Student: The target is a MORN repeat protein from a Bacteroidota bacterium: MKKISIFIFFFAFNISVNAQTSSTSTSKTGCVVGDCIGMTGKYLFENGDKYNGEWVNGLRNGYGRYDYHTGEWYLGDFKNDTIAGQGNYRLLDGSWISGKWSNYILVAPGKETDPKYLNYKIPVMAKKSEVK

The starting binder is a nanobody: QVKLQESGGGLVQPGGSLRLSCASSVPLLRFIAMGWYRQAPGKQRELVAGIKSSGRTNYADSVKGRFTISRDDAKNTVFLQMNSLTTEDTAVYYCNALQVTRSGLKEYWGQGTQVTVSS

Predicted complex (target, then binder):
Amino acid sequence: MKKISIFIFFFAFNISVNAQTSSTSTSKTGCVVGDCIGMTGKYLFENGDKYNGEWVNGLRNGYGRYDYHTGEWYLGDFKNDTIAGQGNYRLLDGSWISGKWSNYILVAPGKETDPKYLNYKIPVMAKKSEVK
Amino acid sequence: QVKLQESGGGLVQPGGSLRLSCASSVPLLRFIAMGWYRQAPGKQRELVAGIKSSGRTNYADSVKGRFTISRDDAKNTVFLQMNSLTTEDTAVYYCNALQVTRSGLKEYWGQGTQVTVSS
């Protein structure tokens, strides 16, 4: 289990960030909204991470939002399950690291992100009518 | 593997100066942020200064105007210039770096360097 020290890393965790609060919800994991193969869909990971965005061949690809269970999140481009392209990484202190990414590495820092990126919305796919 | 190595600590009189260095075994562009933390005996580790990949810096209120963080990407090194030191600055100083990974932020820590401010 990888621990990020809440009291020690001020830039990312400037606010008292509790270790993961145990969720009392037994949410289903996997593709929970839309289509997580070749369209737009929301996927819940077993570790509590979430992805909501575009997919190609069952991989995150295109525009999307990835929420880490630790509270950080990324909004921007993905390529084959990696952070790649233009995007914004939100730190727990409310700041952003923005620019061009390649395989999780920021390779060209951008200008500080306008708060408008906080209004990201992904189209909701129509629910199929299915019984258990 | 990523390694961070601090240097430049030591004994200094009040009012004096020290410059700490943190050498990285990998290019600094790997990290979205780096910083210096300190821990005095019996106290919690606290952030002293940080620098993001954008070049933005921030400082603890107790060190603003006295300490300066900087980086030299060609040398894979982050510095902490400490001026006007007081006995309250006595602590072990740690270098820290953050890397974005598939599973979130990964922290790297140095082993620390002792700074002692004493007459």
């Amino acid at each position: 289990m990888k621990k990020i020290s809440i009291f020690i890393f001020f830039f990312a965790f400037n606010i008292s960030v509790n270790a993961q609060t145990s969720s009392t919800s037994t949410s289903k994991t996997g593709c929970v909204v839309g289509d997580c193969i070749g369209m737009t869909g929301k996927y819940l990971f077993e570790n509590g991470d979430k992805y909501n965005g575009e997919w190609v061949n069952g991989l995150r690809n295109g525009y999307g939002r990835y929420d880490y269970h630790t509270g950080e999140w990324y909004l921007g481009d993905f390529k084959n399950d990696t952070i790649a392209g233009q995007g914004n990484y939100r730190l727990l202190d409310g700041s952003w690291i923005s620019g061009k990414w390649s395989n999780y590495i920021l390779v060209a820092p951008g200008k500080e992100t306008d708060p408008k990126y906080l209004n990201y919305k992904i189209p909701v796919m129509a629910k199929k009518s299915e019984v258990k | 593997q990523v390694k961070l190595q601090e240097s430049g600590g030591g004994l200094v009189q009040p009012g004096g100066s020290l410059r700490l260095s943190c050498a990285s075994s990998v290019p600094l562009l790997r990290f979205i942020a780096m910083g210096w933390y300190r821990q005095a005996p019996g106290k919690q580790r606290e952030l002293v200064a940080g620098i993001k990949s954008s070049g933005r810096t921030n400082y603890a209120d107790s060190v603003k105007g006295r300490f300066t963080i900087s980086r030299d990407d060609a040398k894979n090194t982050v510095f902490l210039q400490m001026n006007s030191l007081t006995t309250e600055d006595t602590a072990v100083y740690y270098c820290n770096a953050l890397q974005v990974t598939r599973s979130g932020l990964k922290e790297y820590w140095g082993q620390g360097t002792q700074v002692t401010v004493s007459s």

Where do they meet?

Tutor: On a stretch of target strands and loops where Tyr68, Tyr89, Ile97, Trp101 and Tyr104 offer aromatic and aliphatic surface, alongside acidic Glu72, Asp93 and Glu112. All three nanobody CDR loops take part. Numbering is sequential along each chain, without an antibody scheme. Every structure, and every gain, loss or neutral effect, is a computational estimate rather than a measurement.

Student: With the starting design as the parent sequence, what do Gly50Ser and Asn96Arg do? Neither original residue holds a steady contact.

Tutor: They are predicted to be neutral, so the parent sequence stays. Neither new side chain engages the target steadily, although the pose shifts and binder Arg102 gains a salt bridge to target Asp81.

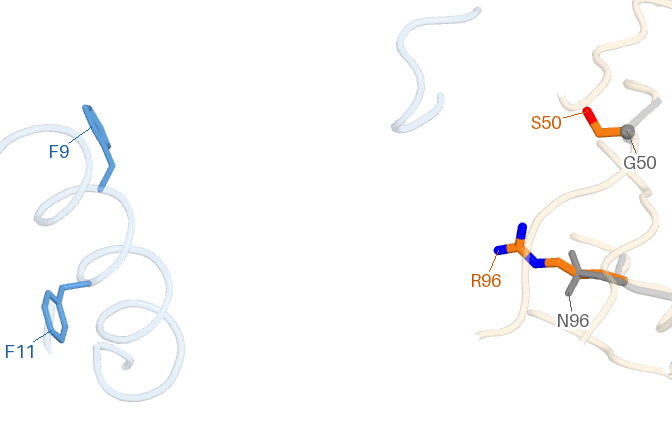
Asn96Arg and Gly50Ser are shown with target Phe9 and Phe11, with old side chains gray, new ones orange and target residues blue. These views use one predicted model apiece and draw its polar contacts as dashes; the description keeps to bonds found in a majority of the models.

Student: What about Leu29Gly, Ser53Asp and Gly104Arg? Binder Leu29 grazes target Ile105 and Leu106, Ser53 grazes target Ile97, Leu106 and Pro109, and Gly104 grazes target Tyr68 and Tyr89.

Tutor: This mutant is predicted to diminish binding greatly, and no reliable pose emerges. Placing charges beside largely nonpolar surface may be costly, but the three effects cannot be separated.

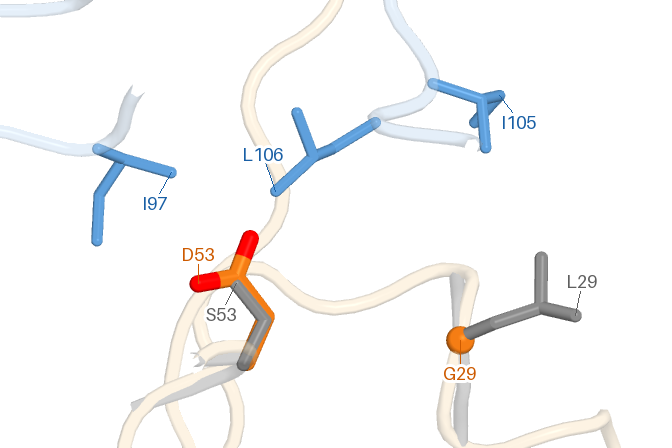
Ser53Asp and Leu29Gly are overlaid on the parent pose, with target Ile97, Ile105 and Leu106.

Student: And Ile32Leu with Ser103Trp? In CDR1, Ile32 rests against target Ile97 and Trp101, while Ser103 in CDR3 brushes target Tyr68.

Tutor: The predicted effect is strongly negative, with no dependable model of the complex. Leucine's different branching may fit poorly, or tryptophan may be too bulky for that part of the loop.

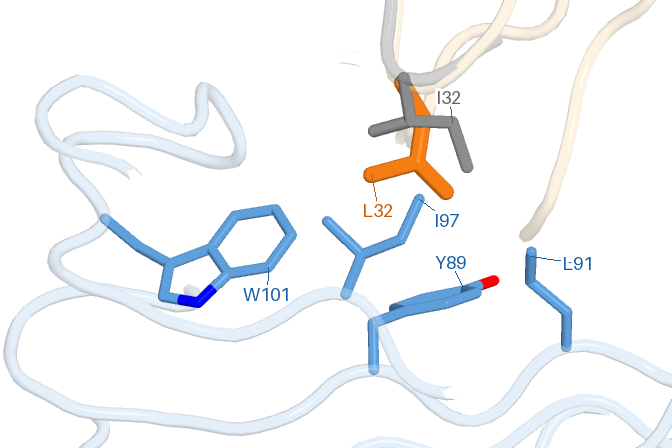
Ile32Leu is shown with target Tyr89, Leu91, Ile97 and Trp101.

Student: How do Asn58Thr, Gly104Ala and Glu107Thr fare? Only Gly104 has even a light contact, with those two target tyrosines.

Tutor: They are predicted to be very harmful, leaving the binder's placement uncertain. Lost contacts hardly explain that. Glycine permits backbone angles that other residues resist, so CDR3 may need it here.

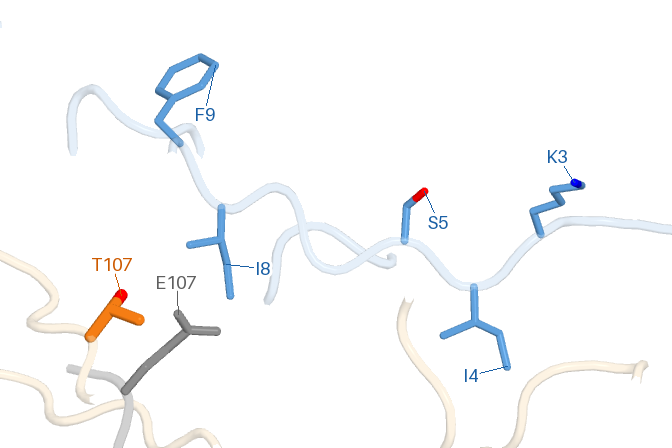
Glu107Thr is shown with target Lys3, Ile4, Ser5, Ile8 and Phe9.

Student: In CDR2, Lys52 forms a salt bridge with target Asp93 and leans on target Ile97, while Asn58 has no stable partner. What happens with Lys52Leu and Asn58Lys?

Tutor: Predicted binding falls sharply, and the pose is unresolved. Leucine cannot pair with a carboxylate, and a lysine at binder position 58 presumably cannot stand in.

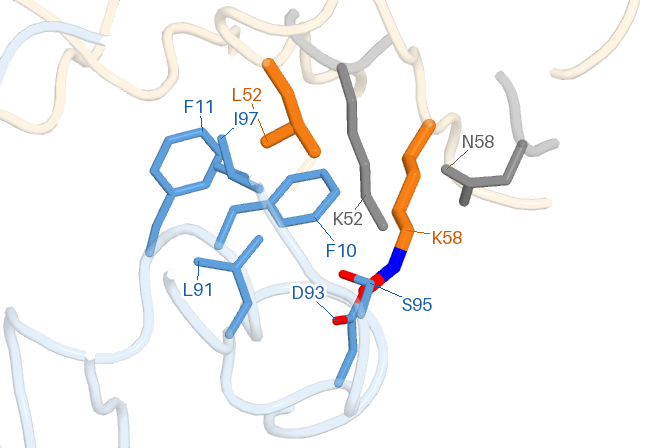
Lys52Leu and Asn58Lys appear with target Leu91, Asp93, Ser95 and Ile97.

Student: Suppose that bridging lysine changes through Lys52Arg, together with Leu98Pro and Gly104Ser? Binder Leu98 has no lasting contact, and Gly104 only its light ones.

Tutor: The combination is predicted to be highly deleterious, with no trustworthy pose. Keeping the charge is not enough here. Arginine's shape may be unsuitable, or the other mutations may distort the CDR3 backbone.

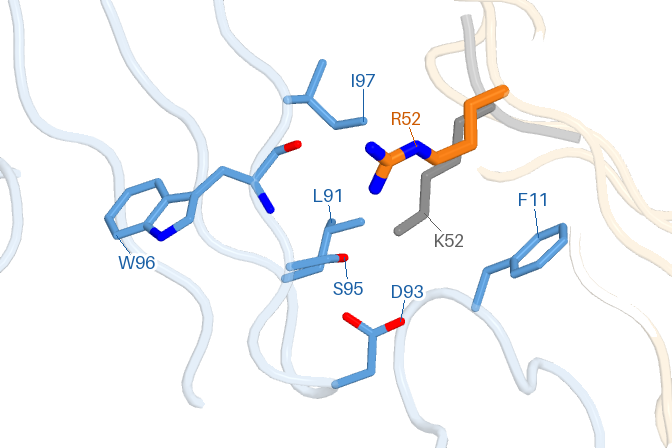
Lys52Arg is overlaid on the parent pose, with target Asp93, Ser95, Trp96 and Ile97.

Student: What of Ile51Val, Leu98Ser and Gly104Tyr? Like Leu98, binder Ile51 lacks a steady contact, while Gly104 skims the target tyrosines.

Tutor: A large negative effect is predicted, and the binder cannot be placed with confidence. Replacing Gly104 is a recurring feature, which suggests the glycine matters, though other mutations always accompany its loss.

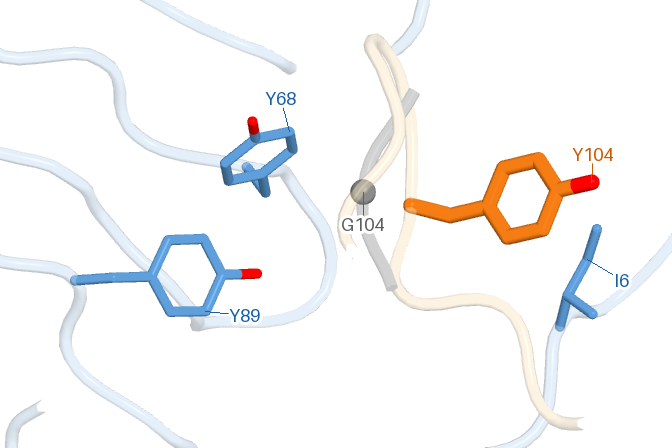
Gly104Tyr is shown with target Ile6, Tyr68 and Tyr89.

Student: Next come Ile32His, Leu98Phe and Thr101Asn. Binder Ile32 lies on target Ile97 and Trp101, Leu98 has no regular partner, and Thr101 makes a backbone hydrogen bond to target Tyr68.

Tutor: These are predicted to diminish binding severely, and no convincing pose remains. Polar histidine may suit that hydrophobic patch poorly, although either CDR3 mutation could contribute.

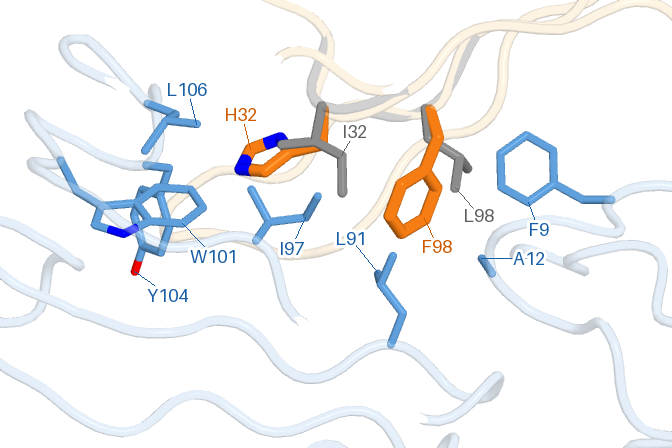
Ile32His and Leu98Phe are overlaid on the parent pose, with target Leu91, Ile97 and Trp101.

Student: And Val100Arg with Glu107Gln? Binder Val100 nestles against target Tyr89, Trp101 and Tyr104, whereas Glu107 touches nothing consistently.

Tutor: The pair is predicted to be very harmful, with no reliable binding arrangement. The likelier cause is a long, charged arginine replacing a compact hydrophobic group among aromatic rings.

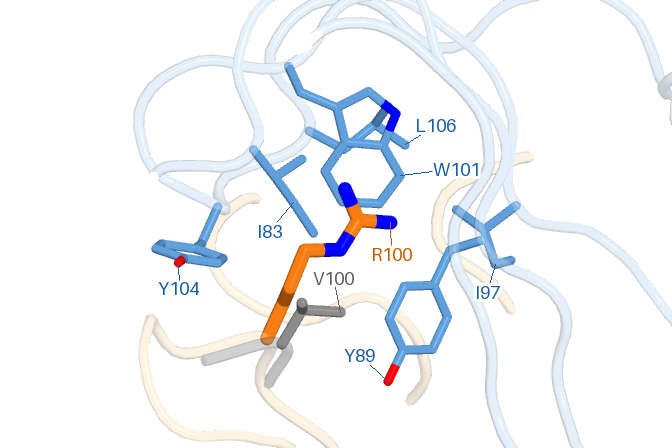
Val100Arg is overlaid on the parent pose, with target Tyr89, Trp101 and Tyr104.

Student: What about Arg102Glu and Leu105Phe? Binder Arg102 lies against target Tyr104 and hydrogen bonds to the backbone of target Asp81, but sits near positively charged target Arg60. Binder Leu105 contacts target Glu72 and Tyr89.

Tutor: The predicted effect is strongly negative, and the pose is uncertain. Glutamate might trade repulsion from target Arg60 for repulsion from target Asp81, or phenylalanine might not fit leucine's space.

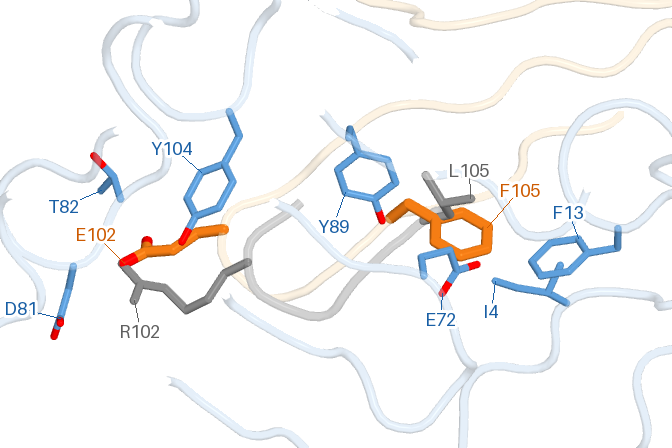
Arg102Glu and Leu105Phe are overlaid on the parent pose, with target Glu72, Asp81, Tyr89 and Tyr104.

Student: How about Ile32Pro and Ser103Gly? Again, binder Ile32 contacts target Ile97 and Trp101, and Ser103 just reaches target Tyr68.

Tutor: This mutant is predicted to boost binding greatly and becomes the parent sequence. Binder Pro32 sits against target Ile97 and Leu106, and Gly103 still brushes target Tyr68. The pose shifts: binder Leu29 settles onto target Ile105, Lys52 leaves target Asp93 and Ile97 for a salt bridge with target Glu112, and Val100 loses target Tyr104. Proline may stiffen CDR1 while staying nonpolar, and glycine may ease a CDR3 turn, but neither can take the credit alone.

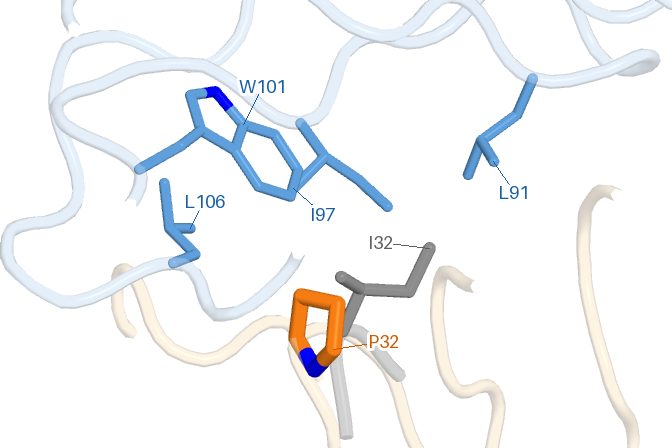
Ile32Pro is shown with target Leu91, Ile97, Trp101 and Leu106.

Student: On that background, what do Arg56Thr and Glu107Lys do? Binder Arg56 lies against target Glu112 and forms a salt bridge with it, while Glu107 has no steady partner.

Tutor: They are predicted to be beneficial, and both are carried forward. Neither new residue makes a stable contact, and binder Leu105 loses its packing against target Glu72, so the contacts do not explain the gain.

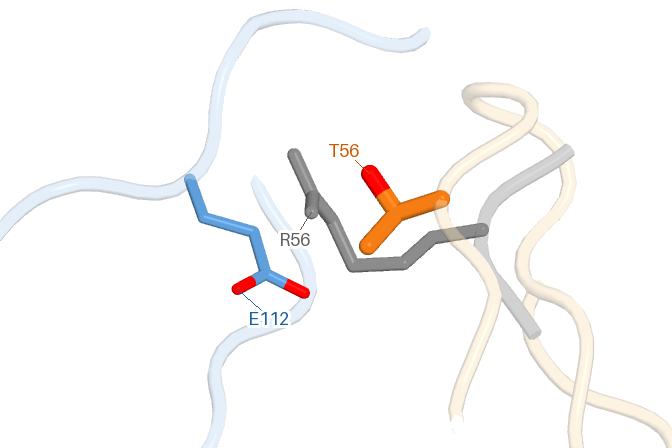
Arg56Thr is shown with target Glu112.

Student: And Ala33Thr, Leu98Gly and Arg102Ser? Binder Ala33 has no lasting contact, Leu98 now grazes target Leu91, and Arg102 still meets target Asp81 and Tyr104, close to target Arg60.

Tutor: The predicted effect is positive, making this the parent sequence. Binder Thr33 packs against target Ile97, Gly98 has no steady contact, and Ser102 keeps target Tyr104 but gives up the hydrogen bond. Binder Leu105 gains backbone hydrogen bonds to target Glu72 and Tyr89. Added packing, relief of charge repulsion and a resettled CDR3 could all contribute.

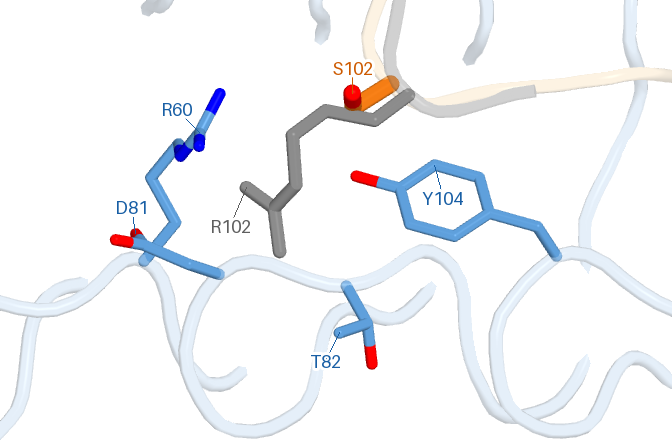
Arg102Ser is shown with target Arg60, Asp81, Thr82 and Tyr104.

Student: What about Leu29Phe with Lys52Thr? Binder Leu29 rests on target Ile105, and Lys52 now hydrogen bonds to target Ser95 and lies along target Trp96 and Glu112.

Tutor: They are predicted to be highly deleterious. Binder Phe29 only skims target Leu106, and Thr52 has no stable contact. Threonine is probably too short to reach lysine's partners, and the ring may fit less well than leucine.

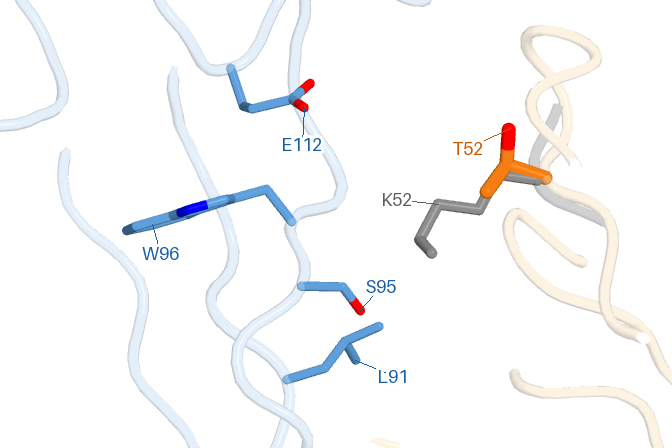
Lys52Thr is shown with target Leu91, Ser95, Trp96 and Glu112.

Student: And Val100Phe with Gly104Asp? Binder Val100 sits against target Tyr89 and Trp101, and Gly104 lightly touches target Tyr68, Glu72 and Tyr89.

Tutor: This mutant is predicted to diminish binding sharply and gives no dependable pose. Phenylalanine may overfill valine's space, while aspartate may strain the loop or repel target Glu72.

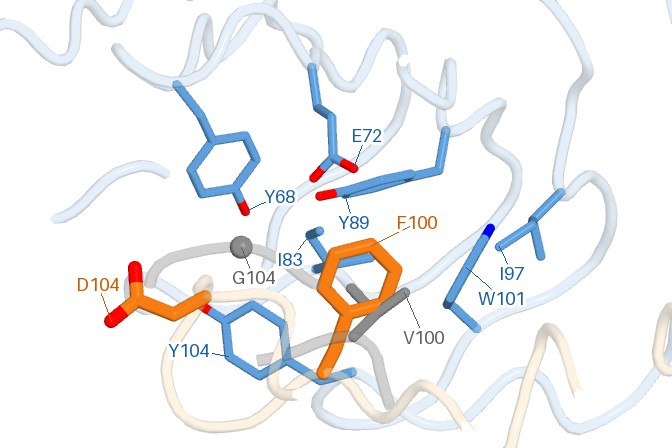
Val100Phe and Gly104Asp are overlaid on the parent pose, with target Tyr68, Glu72, Tyr89 and Trp101.

Student: What do Ser53Ala and Thr56Arg do? Binder Ser53 brushes target Leu106 and Pro109, and Thr56 by now rests against target Glu112.

Tutor: They are predicted to be neutral, so the parent sequence is retained. Binder Ala53 keeps the same light contacts, Arg56 regains its salt bridge to target Glu112, and Lys52 picks up target Ile97. The bridge seems to add little, perhaps because pairing charges costs them favorable contact with water.

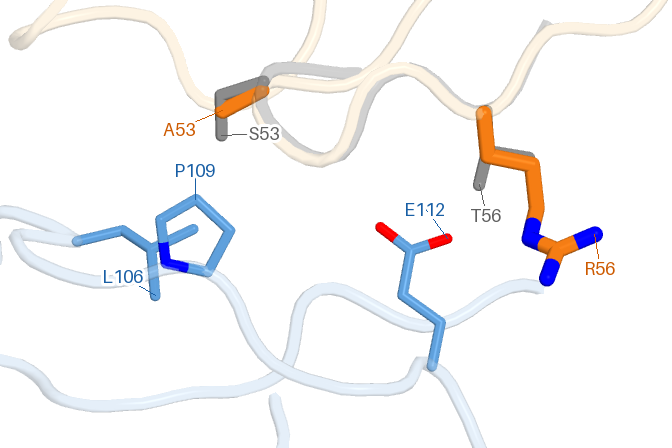
Thr56Arg and Ser53Ala appear with target Leu106, Pro109 and Glu112.

Student: Which design is best overall?

Tutor: The one carrying Ile32Pro, Ala33Thr, Arg56Thr, Leu98Gly, Arg102Ser, Ser103Gly and Glu107Lys. It is predicted to bind far better than the start, with a confidently modelled interface: QVKLQESGGGLVQPGGSLRLSCASSVPLLRFPTMGWYRQAPGKQRELVAGIKSSGTTNYADSVKGRFTISRDDAKNTVFLQMNSLTTEDTAVYYCNAGQVTSGGLKKYWGQGTQVTVSS

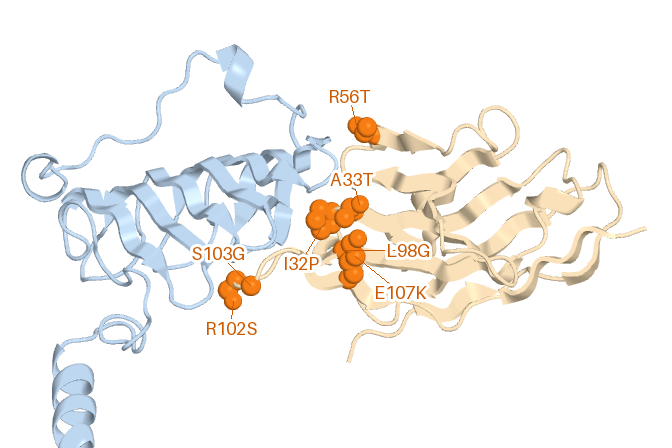
The whole final complex shows the target in pale blue, the binder in pale orange and side chains that differ from the start as orange spheres.

Student: So what does this target want from a binder?

Tutor: The predictions favor modestly sized side chains on its hydrophobic surface. In CDR1, Leu29 covers target Ile105, while Pro32 and Thr33 cover target Ile97. In CDR3, compact Val100 meets target Tyr89 and Trp101, and small, uncharged Ser102 meets target Tyr104. Backbone hydrogen bonds link binder Thr101 to target Tyr68, and binder Leu105 to target Glu72 and Tyr89, with that leucine also resting on target Leu91. In CDR2, they favor the long lysine at position 52, reaching target Ser95, Trp96 and Glu112, whereas a salt bridge from binder position 56 appears optional.

Because the mutations come in groups, rules for single positions are inferences. With that caution, the predictions favor keeping glycine at binder positions 103 and 104, and avoiding replacement of Lys52, charge at position 102, and bulky or charged side chains at position 100.